User: The target is Spore coat protein U domain-containing protein, from unclassified Candidatus Saccharibacteria.

Target sequence: MALRNAFENLATDESLKLVHSSQTDGSQKTKVVPASGGGLSVYRNISLGTSGITIKSSPGQIYGWFLFNKSSAVRYVKLYNKASNPTVGLDTPFMTIPLPAGGGANVNFTSGITFTKGIGVGATTGASDGDTGAPAANDVIVNVIYY

Starting minibinder: DDDVVVFESKDKEEAERKFDEYAEKIKKVLEKYLGEVYSKELKNPSYDGIKKIYYDKKTGKPAAILMLWKDENGIYRVTYEFPNGDPPPDEELR

In silico complex, binder last:
């Protein structure tokens, strides 16, 4: 590092604060998570169905999930970008994740997937946005990693 | 956004009373602008609440949704929304 850059780092403490008031990272791709609040959260549900669930009622990000379908038929986990409670069958899902019979879906996202309004979730027996087919109790297990 | 929050409380019974109050207000406003309407209620213990979906009888299309639901922090909310994005221009739904 050049000597001039070292002095600029010391002398620009106030400038760094102003830049960080608009961006809270040392680079544009780095997101600053509040240190006092801790890291990511987990939403866990062992019997997800057509009763829409609000994971977060304000903007947030999903960093991954661990989903499992215990049933003998395909099931669908649906994610909603909505601040209020999602209505399965009427709201348009942000994402629909198929879970094969006896199978699951496990994924992580380094930068997170942004939900600009809120994070909601539900599950159905059919894939269409308008489907209201309800999974049986304990068919669908979800773990959603979010902030 | 699209949703109107008309009540928030940790008190479930207060939220239920507000839900019932707005159920009648929304019905009356929709009848004024659309004529005949009908509704269906969804009650589900998983989200500890009630949704009332109002339909325009002439078209069969959903016209409004009134919800009593519990957020992730345990707060009961009474909210309504218009699935077609056209809220009625009526002060009673403010």

Reply: All structures and binding outcomes here are computed predictions, not measurements.

User: What does Trp69Glu do in the binder?

Reply: Trp69 rests against target Thr54, Ser57, Ser84 and Asn85. The substitution is predicted to diminish binding greatly. No reliable bound arrangement emerges, probably because a small, charged side chain cannot replace the broad indole ring.

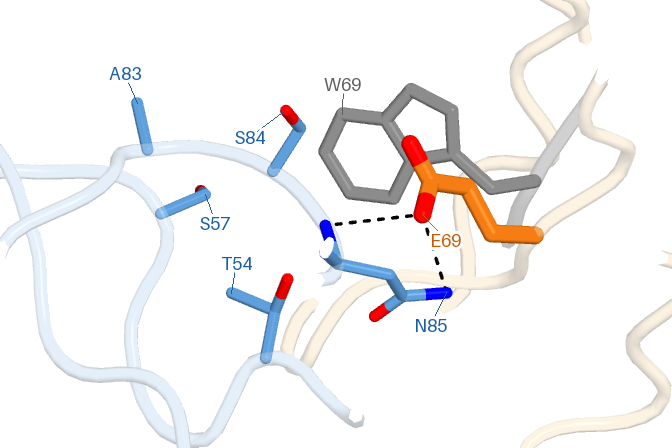
Trp69Glu near target Thr54, Ser57, Ser84 and Asn85, with the old side chain gray, the new one orange and target residues blue. These views use one predicted model apiece and draw its polar contacts as dashes; the text goes by what most predictions agree on, which may be fewer bonds.

User: What about Pro62Gly with Glu72Pro?

Reply: In the binder's loops, Pro62 contacts target Leu90, while Glu72 lies against target Lys56 and hydrogen-bonds to Ser57. Predicted binding diminishes sharply. Gly62 only grazes Leu90, and Pro72 scarcely reaches Ser57. Lost hydrogen bonds and altered loop flexibility may both contribute.

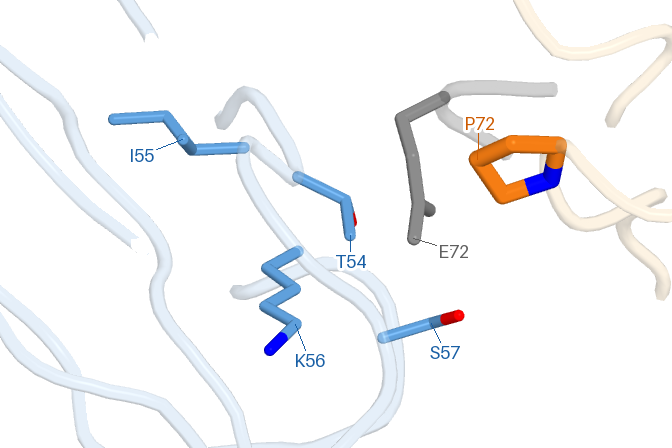
Glu72Pro beside target Lys56 and Ser57.

User: And Asn44His?

Reply: Asn44, on the binder's second strand, touches target Ser51. Predicted binding is essentially unchanged. Histidine keeps that contact and hydrogen-bonds to the target's Gly52 backbone, apparently for little gain. The starting sequence remains the best design so far.

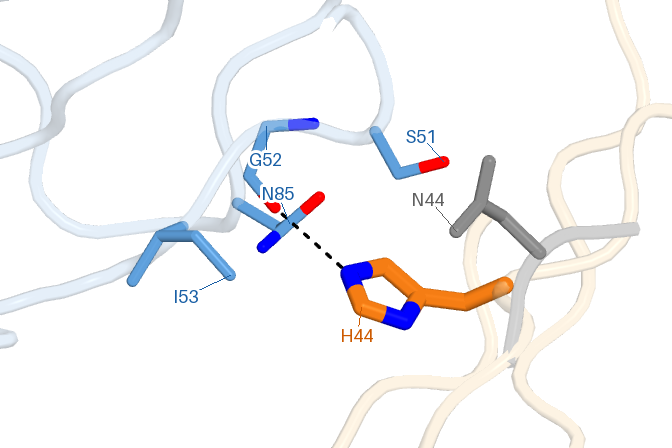
Asn44His beside target Ser51 and Gly52.

User: How does Met67Glu with Trp69Phe fare?

Reply: Both sit on the binder's fourth strand, where Met67 joins Trp69 against target Asn85. The pair is predicted to diminish binding greatly. Glu67 hydrogen-bonds to Asn85, but binder Lys51 loses its hold there, and Phe69 contacts only target Ser84. Either substitution could be responsible.

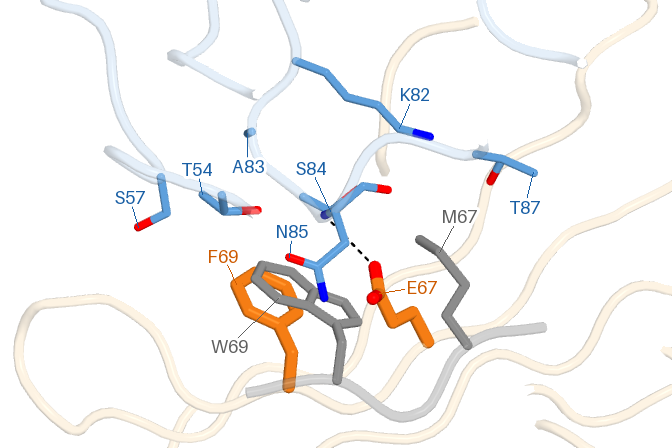
Met67Glu and Trp69Phe near target Thr54, Ser57, Ser84 and Asn85.

User: And Trp69Phe alone?

Reply: Tryptophan spans the target from Thr54 and Ser57 to Ser84 and Asn85. This variant is predicted to diminish binding, though less than the pair, suggesting that Met67Glu adds harm there. Phenylalanine keeps only Ser84 and Asn85, and seems too small to bridge both stretches.

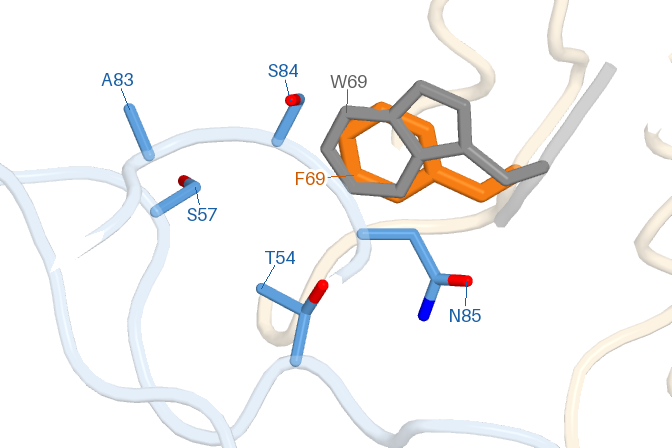
Trp69Phe among target Thr54, Ser57, Ser84 and Asn85.

User: What happens with Pro62Thr and Glu81Arg?

Reply: Pro62 meets target Leu90, and Glu81, on the binder's fifth strand, forms a salt bridge with target Lys82 near Asp91. Predicted binding stays about level. Thr62 only brushes Leu90, while Arg81 pairs with Asp91 but sits near Lys82, plausibly trading one mix of attraction and repulsion for another. Neither is kept.

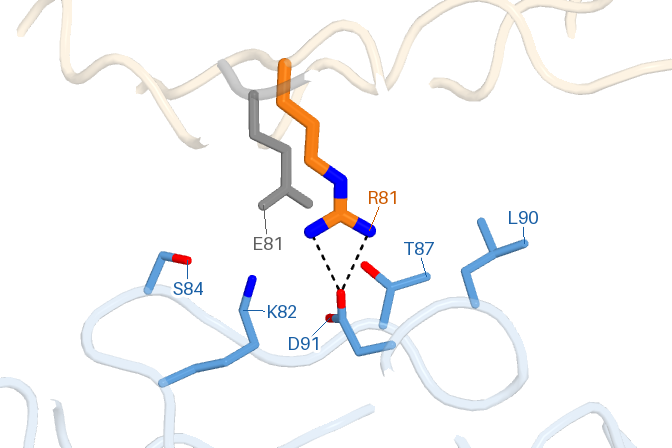
Glu81Arg near target Lys82 and Asp91.

User: What about Arg77Tyr?

Reply: Arg77, also on the fifth strand, hardly reaches target Ser57. The substitution is predicted to boost binding, making this the best design so far and the base for subsequent variants. Tyrosine has no stable target contact, so the contacts leave the gain unexplained.

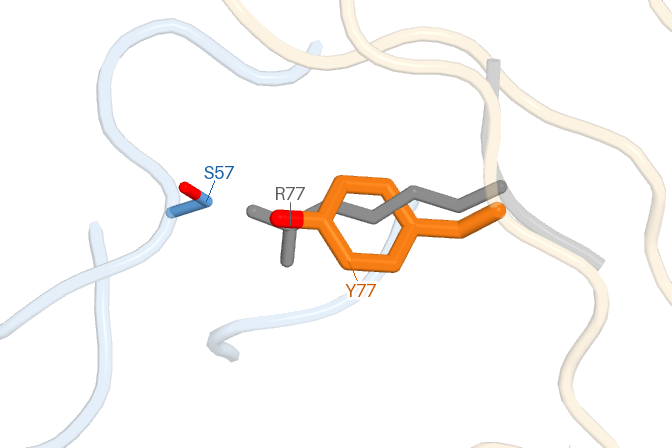
Arg77Tyr with target Ser57.

User: How about Asp1Tyr with Asp3Glu?

Reply: At the binder's tip, Asp1 now only skims target Lys82 and Lys117, while Asp3 hydrogen-bonds to target Ser84. Modelled binding diminishes steeply. Glu3 retains that bond, but Tyr1 finds no lasting partner. The binder shifts and its Trp69 loses target Thr54, Ser57 and Asn85, which may explain the drop.

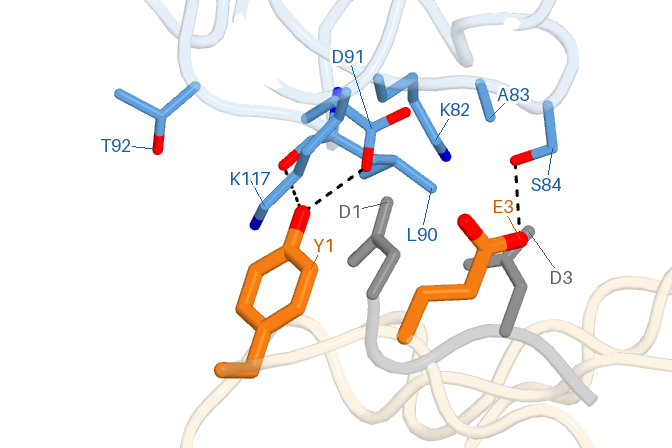
Asp1Tyr and Asp3Glu near target Lys82, Ser84 and Lys117.

User: And Asp71Glu?

Reply: Asp71, on the fourth strand, has only marginal contact with target Ser57. Lengthening it is predicted to diminish binding greatly. Glu71 hydrogen-bonds to Ser57, but the binder moves: its Trp69 leaves Ser57, and its Glu72 loses target Lys56 and the Ser57 backbone. Those losses probably outweigh the new bond.

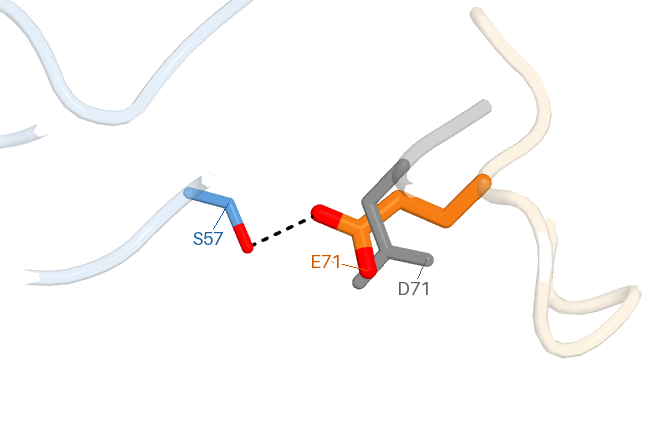
Asp71Glu with target Ser57.

User: What does Met67Gln do?

Reply: Met67 leans on target Asn85. The variant is expected to diminish binding. Glutamine hydrogen-bonds to target Ser84 and the Asn85 backbone, but the binder shifts, loosening the packing of its Lys51 and Glu72. As with glutamate, a polar group here may disturb neighboring contacts.

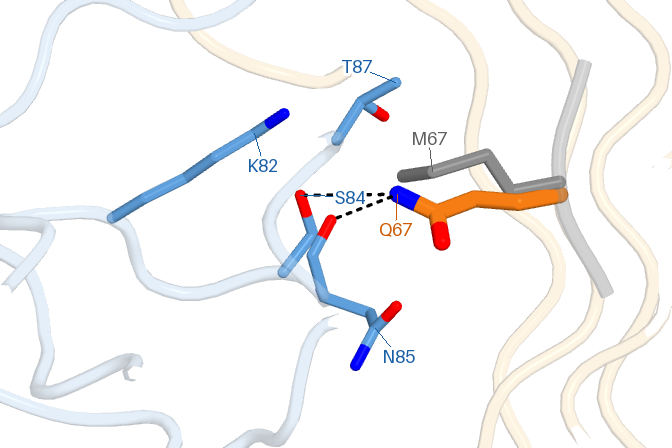
Met67Gln beside target Ser84 and Asn85.

User: What about Asp71Asn with Glu81Asp?

Reply: Asp71 grazes target Ser57, and Glu81 pairs with target Lys82 close to Asp91. Together, the substitutions are predicted to boost binding, and both join Tyr77 in the best design so far. Asn71 hydrogen-bonds to Ser57, Asp81 disengages, and a shift brings binder Ile65 onto target Thr87. A compact, neutral partner for Ser57 or less repulsion from Asp91 could help, but neither substitution is tested alone.

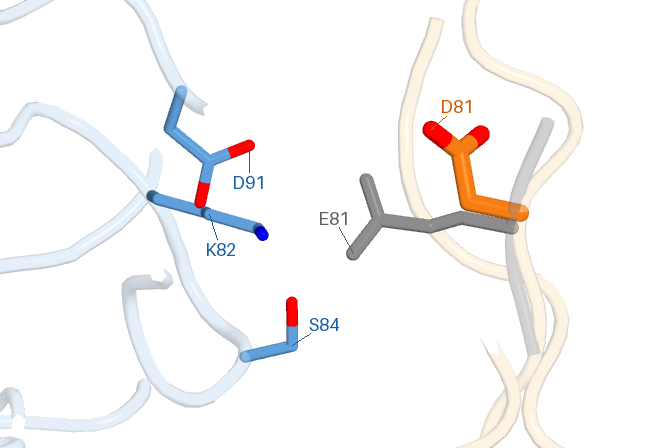
Glu81Asp near target Lys82 and Asp91.

User: How does Glu72Asp fare?

Reply: Glu72 now lies along target Ile55, Lys56 and Ser57, hydrogen-bonding to the serine's side chain and backbone. Shortening it is predicted to diminish binding sharply. Asp72 still bonds to Ser57 but loses Ile55 and Lys56, and binder Asn71 loses its hydrogen bond. Reach seems to matter even when charge is preserved.

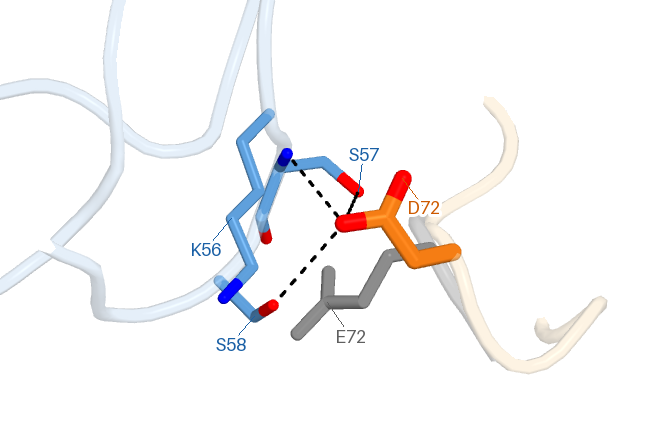
Glu72Asp near target Lys56 and Ser57, with the old binder laid onto the new pose.

User: And Glu72Leu?

Reply: This replaces the same glutamate along target Ile55, Lys56 and Ser57. Predicted binding again diminishes greatly. Leucine contacts target Tyr43 and Ile55, but the Ser57 hydrogen bonds from binder positions 71 and 72 vanish. Nonpolar contact apparently cannot compensate.

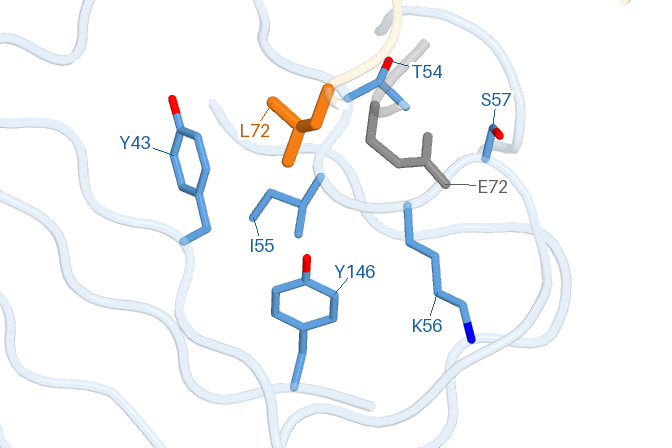
Glu72Leu near target Tyr43, Ile55 and Ser57.

User: What happens with Trp69Asn?

Reply: Trp69 still covers target Thr54, Ser57, Ser84 and Asn85. The substitution is predicted to diminish binding severely. Asparagine touches Ser84 and hydrogen-bonds to the Asn85 backbone, but abandons Thr54 and Ser57. Like phenylalanine, it probably lacks the span.

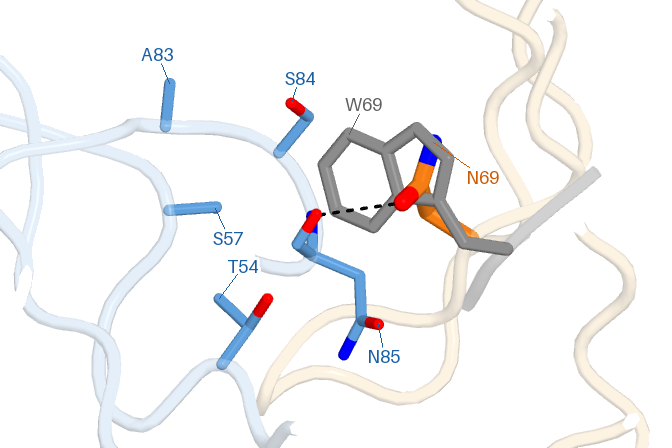
Trp69Asn among target Thr54, Ser57, Ser84 and Asn85.

User: How about Leu42Tyr with Lys51Leu?

Reply: Leu42, on the second strand, just brushes target Thr87. Lys51, on the third, hydrogen-bonds to target Asn85, Thr87 and the Pro86 backbone. Computed binding diminishes greatly, with no dependable placement of the binder. Losing lysine's hydrogen-bonding amino group is a likely cause, though tyrosine's bulk could contribute.

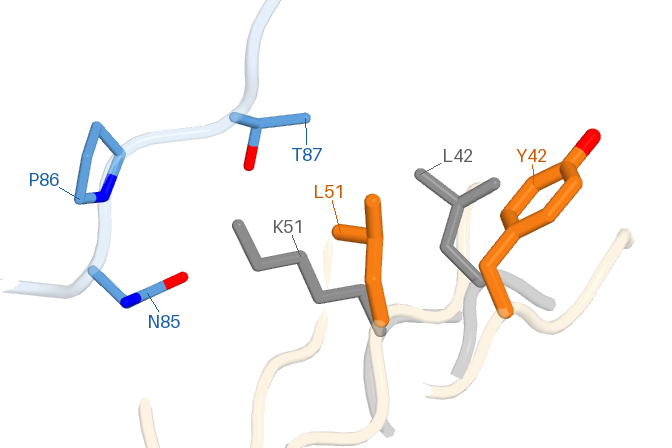
Leu42Tyr and Lys51Leu near target Asn85, Pro86 and Thr87, with the variant laid onto the earlier design's pose.

User: And Asp2Pro with Glu72Asn?

Reply: Asp2, in the binder's opening loop, forms a salt bridge with target Lys117, while Glu72 holds target Ile55, Lys56 and Ser57. The pair is predicted to diminish binding greatly. No trustworthy complex emerges. Losing either acidic side chain could matter, and their effects cannot be separated.

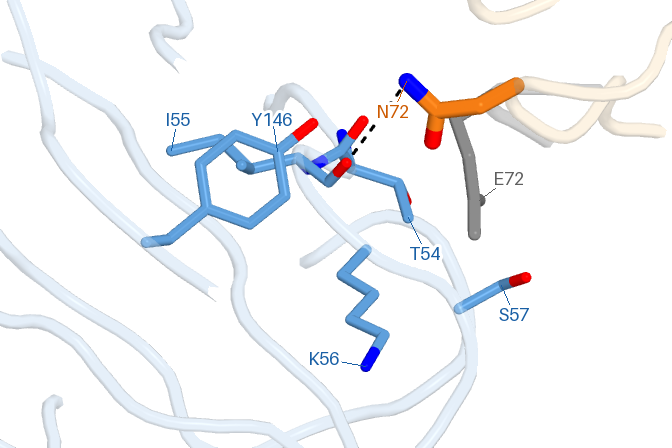
Glu72Asn near target Ile55, Lys56 and Ser57.

User: Which design is best overall, and what does this target want?

Reply: The best carries Asp71Asn, Arg77Tyr and Glu81Asp, which together are predicted to boost binding over the start, with a confidently modelled interface.

Its sequence: DDDVVVFESKDKEEAERKFDEYAEKIKKVLEKYLGEVYSKELKNPSYDGIKKIYYDKKTGKPAAILMLWKNENGIYYVTYDFPNGDPPPDEELR

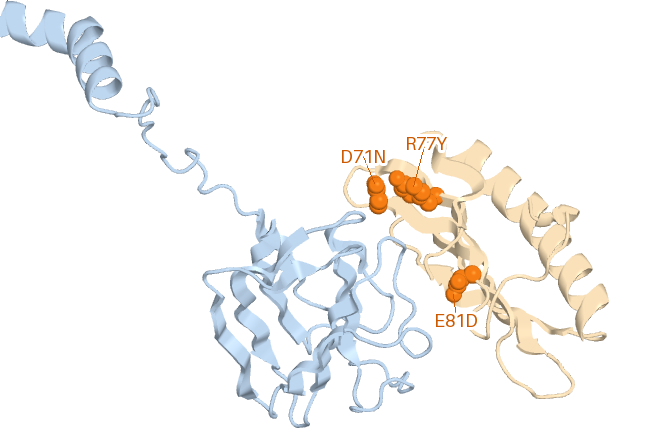
The final complex, with the target pale blue, the binder pale orange and side chains that differ from the start as orange spheres.

The predictions favor a binder that joins two target stretches, Thr54 to Ser57 and Ser84 to Thr87. Binder Trp69 bridges them with its broad ring. Glu72 combines length with hydrogen bonding on the first stretch, while Lys51 donates hydrogen bonds to the second, beside nonpolar Met67. The evidence for Lys51, as for the opening aspartates near target Lys117 and Ser84, comes from contacts and paired substitutions.

Around this core, the predictions favor binder Tyr77, and Asn71 together with Asp81, while positions 44, 62 and 81 tolerate some change. They disfavor shrinking Trp69, shortening Glu72 or making it nonpolar, placing glutamate at 71, and adding polar groups at 67. An extra hydrogen bond seems a poor trade when it unsettles the contacts around it.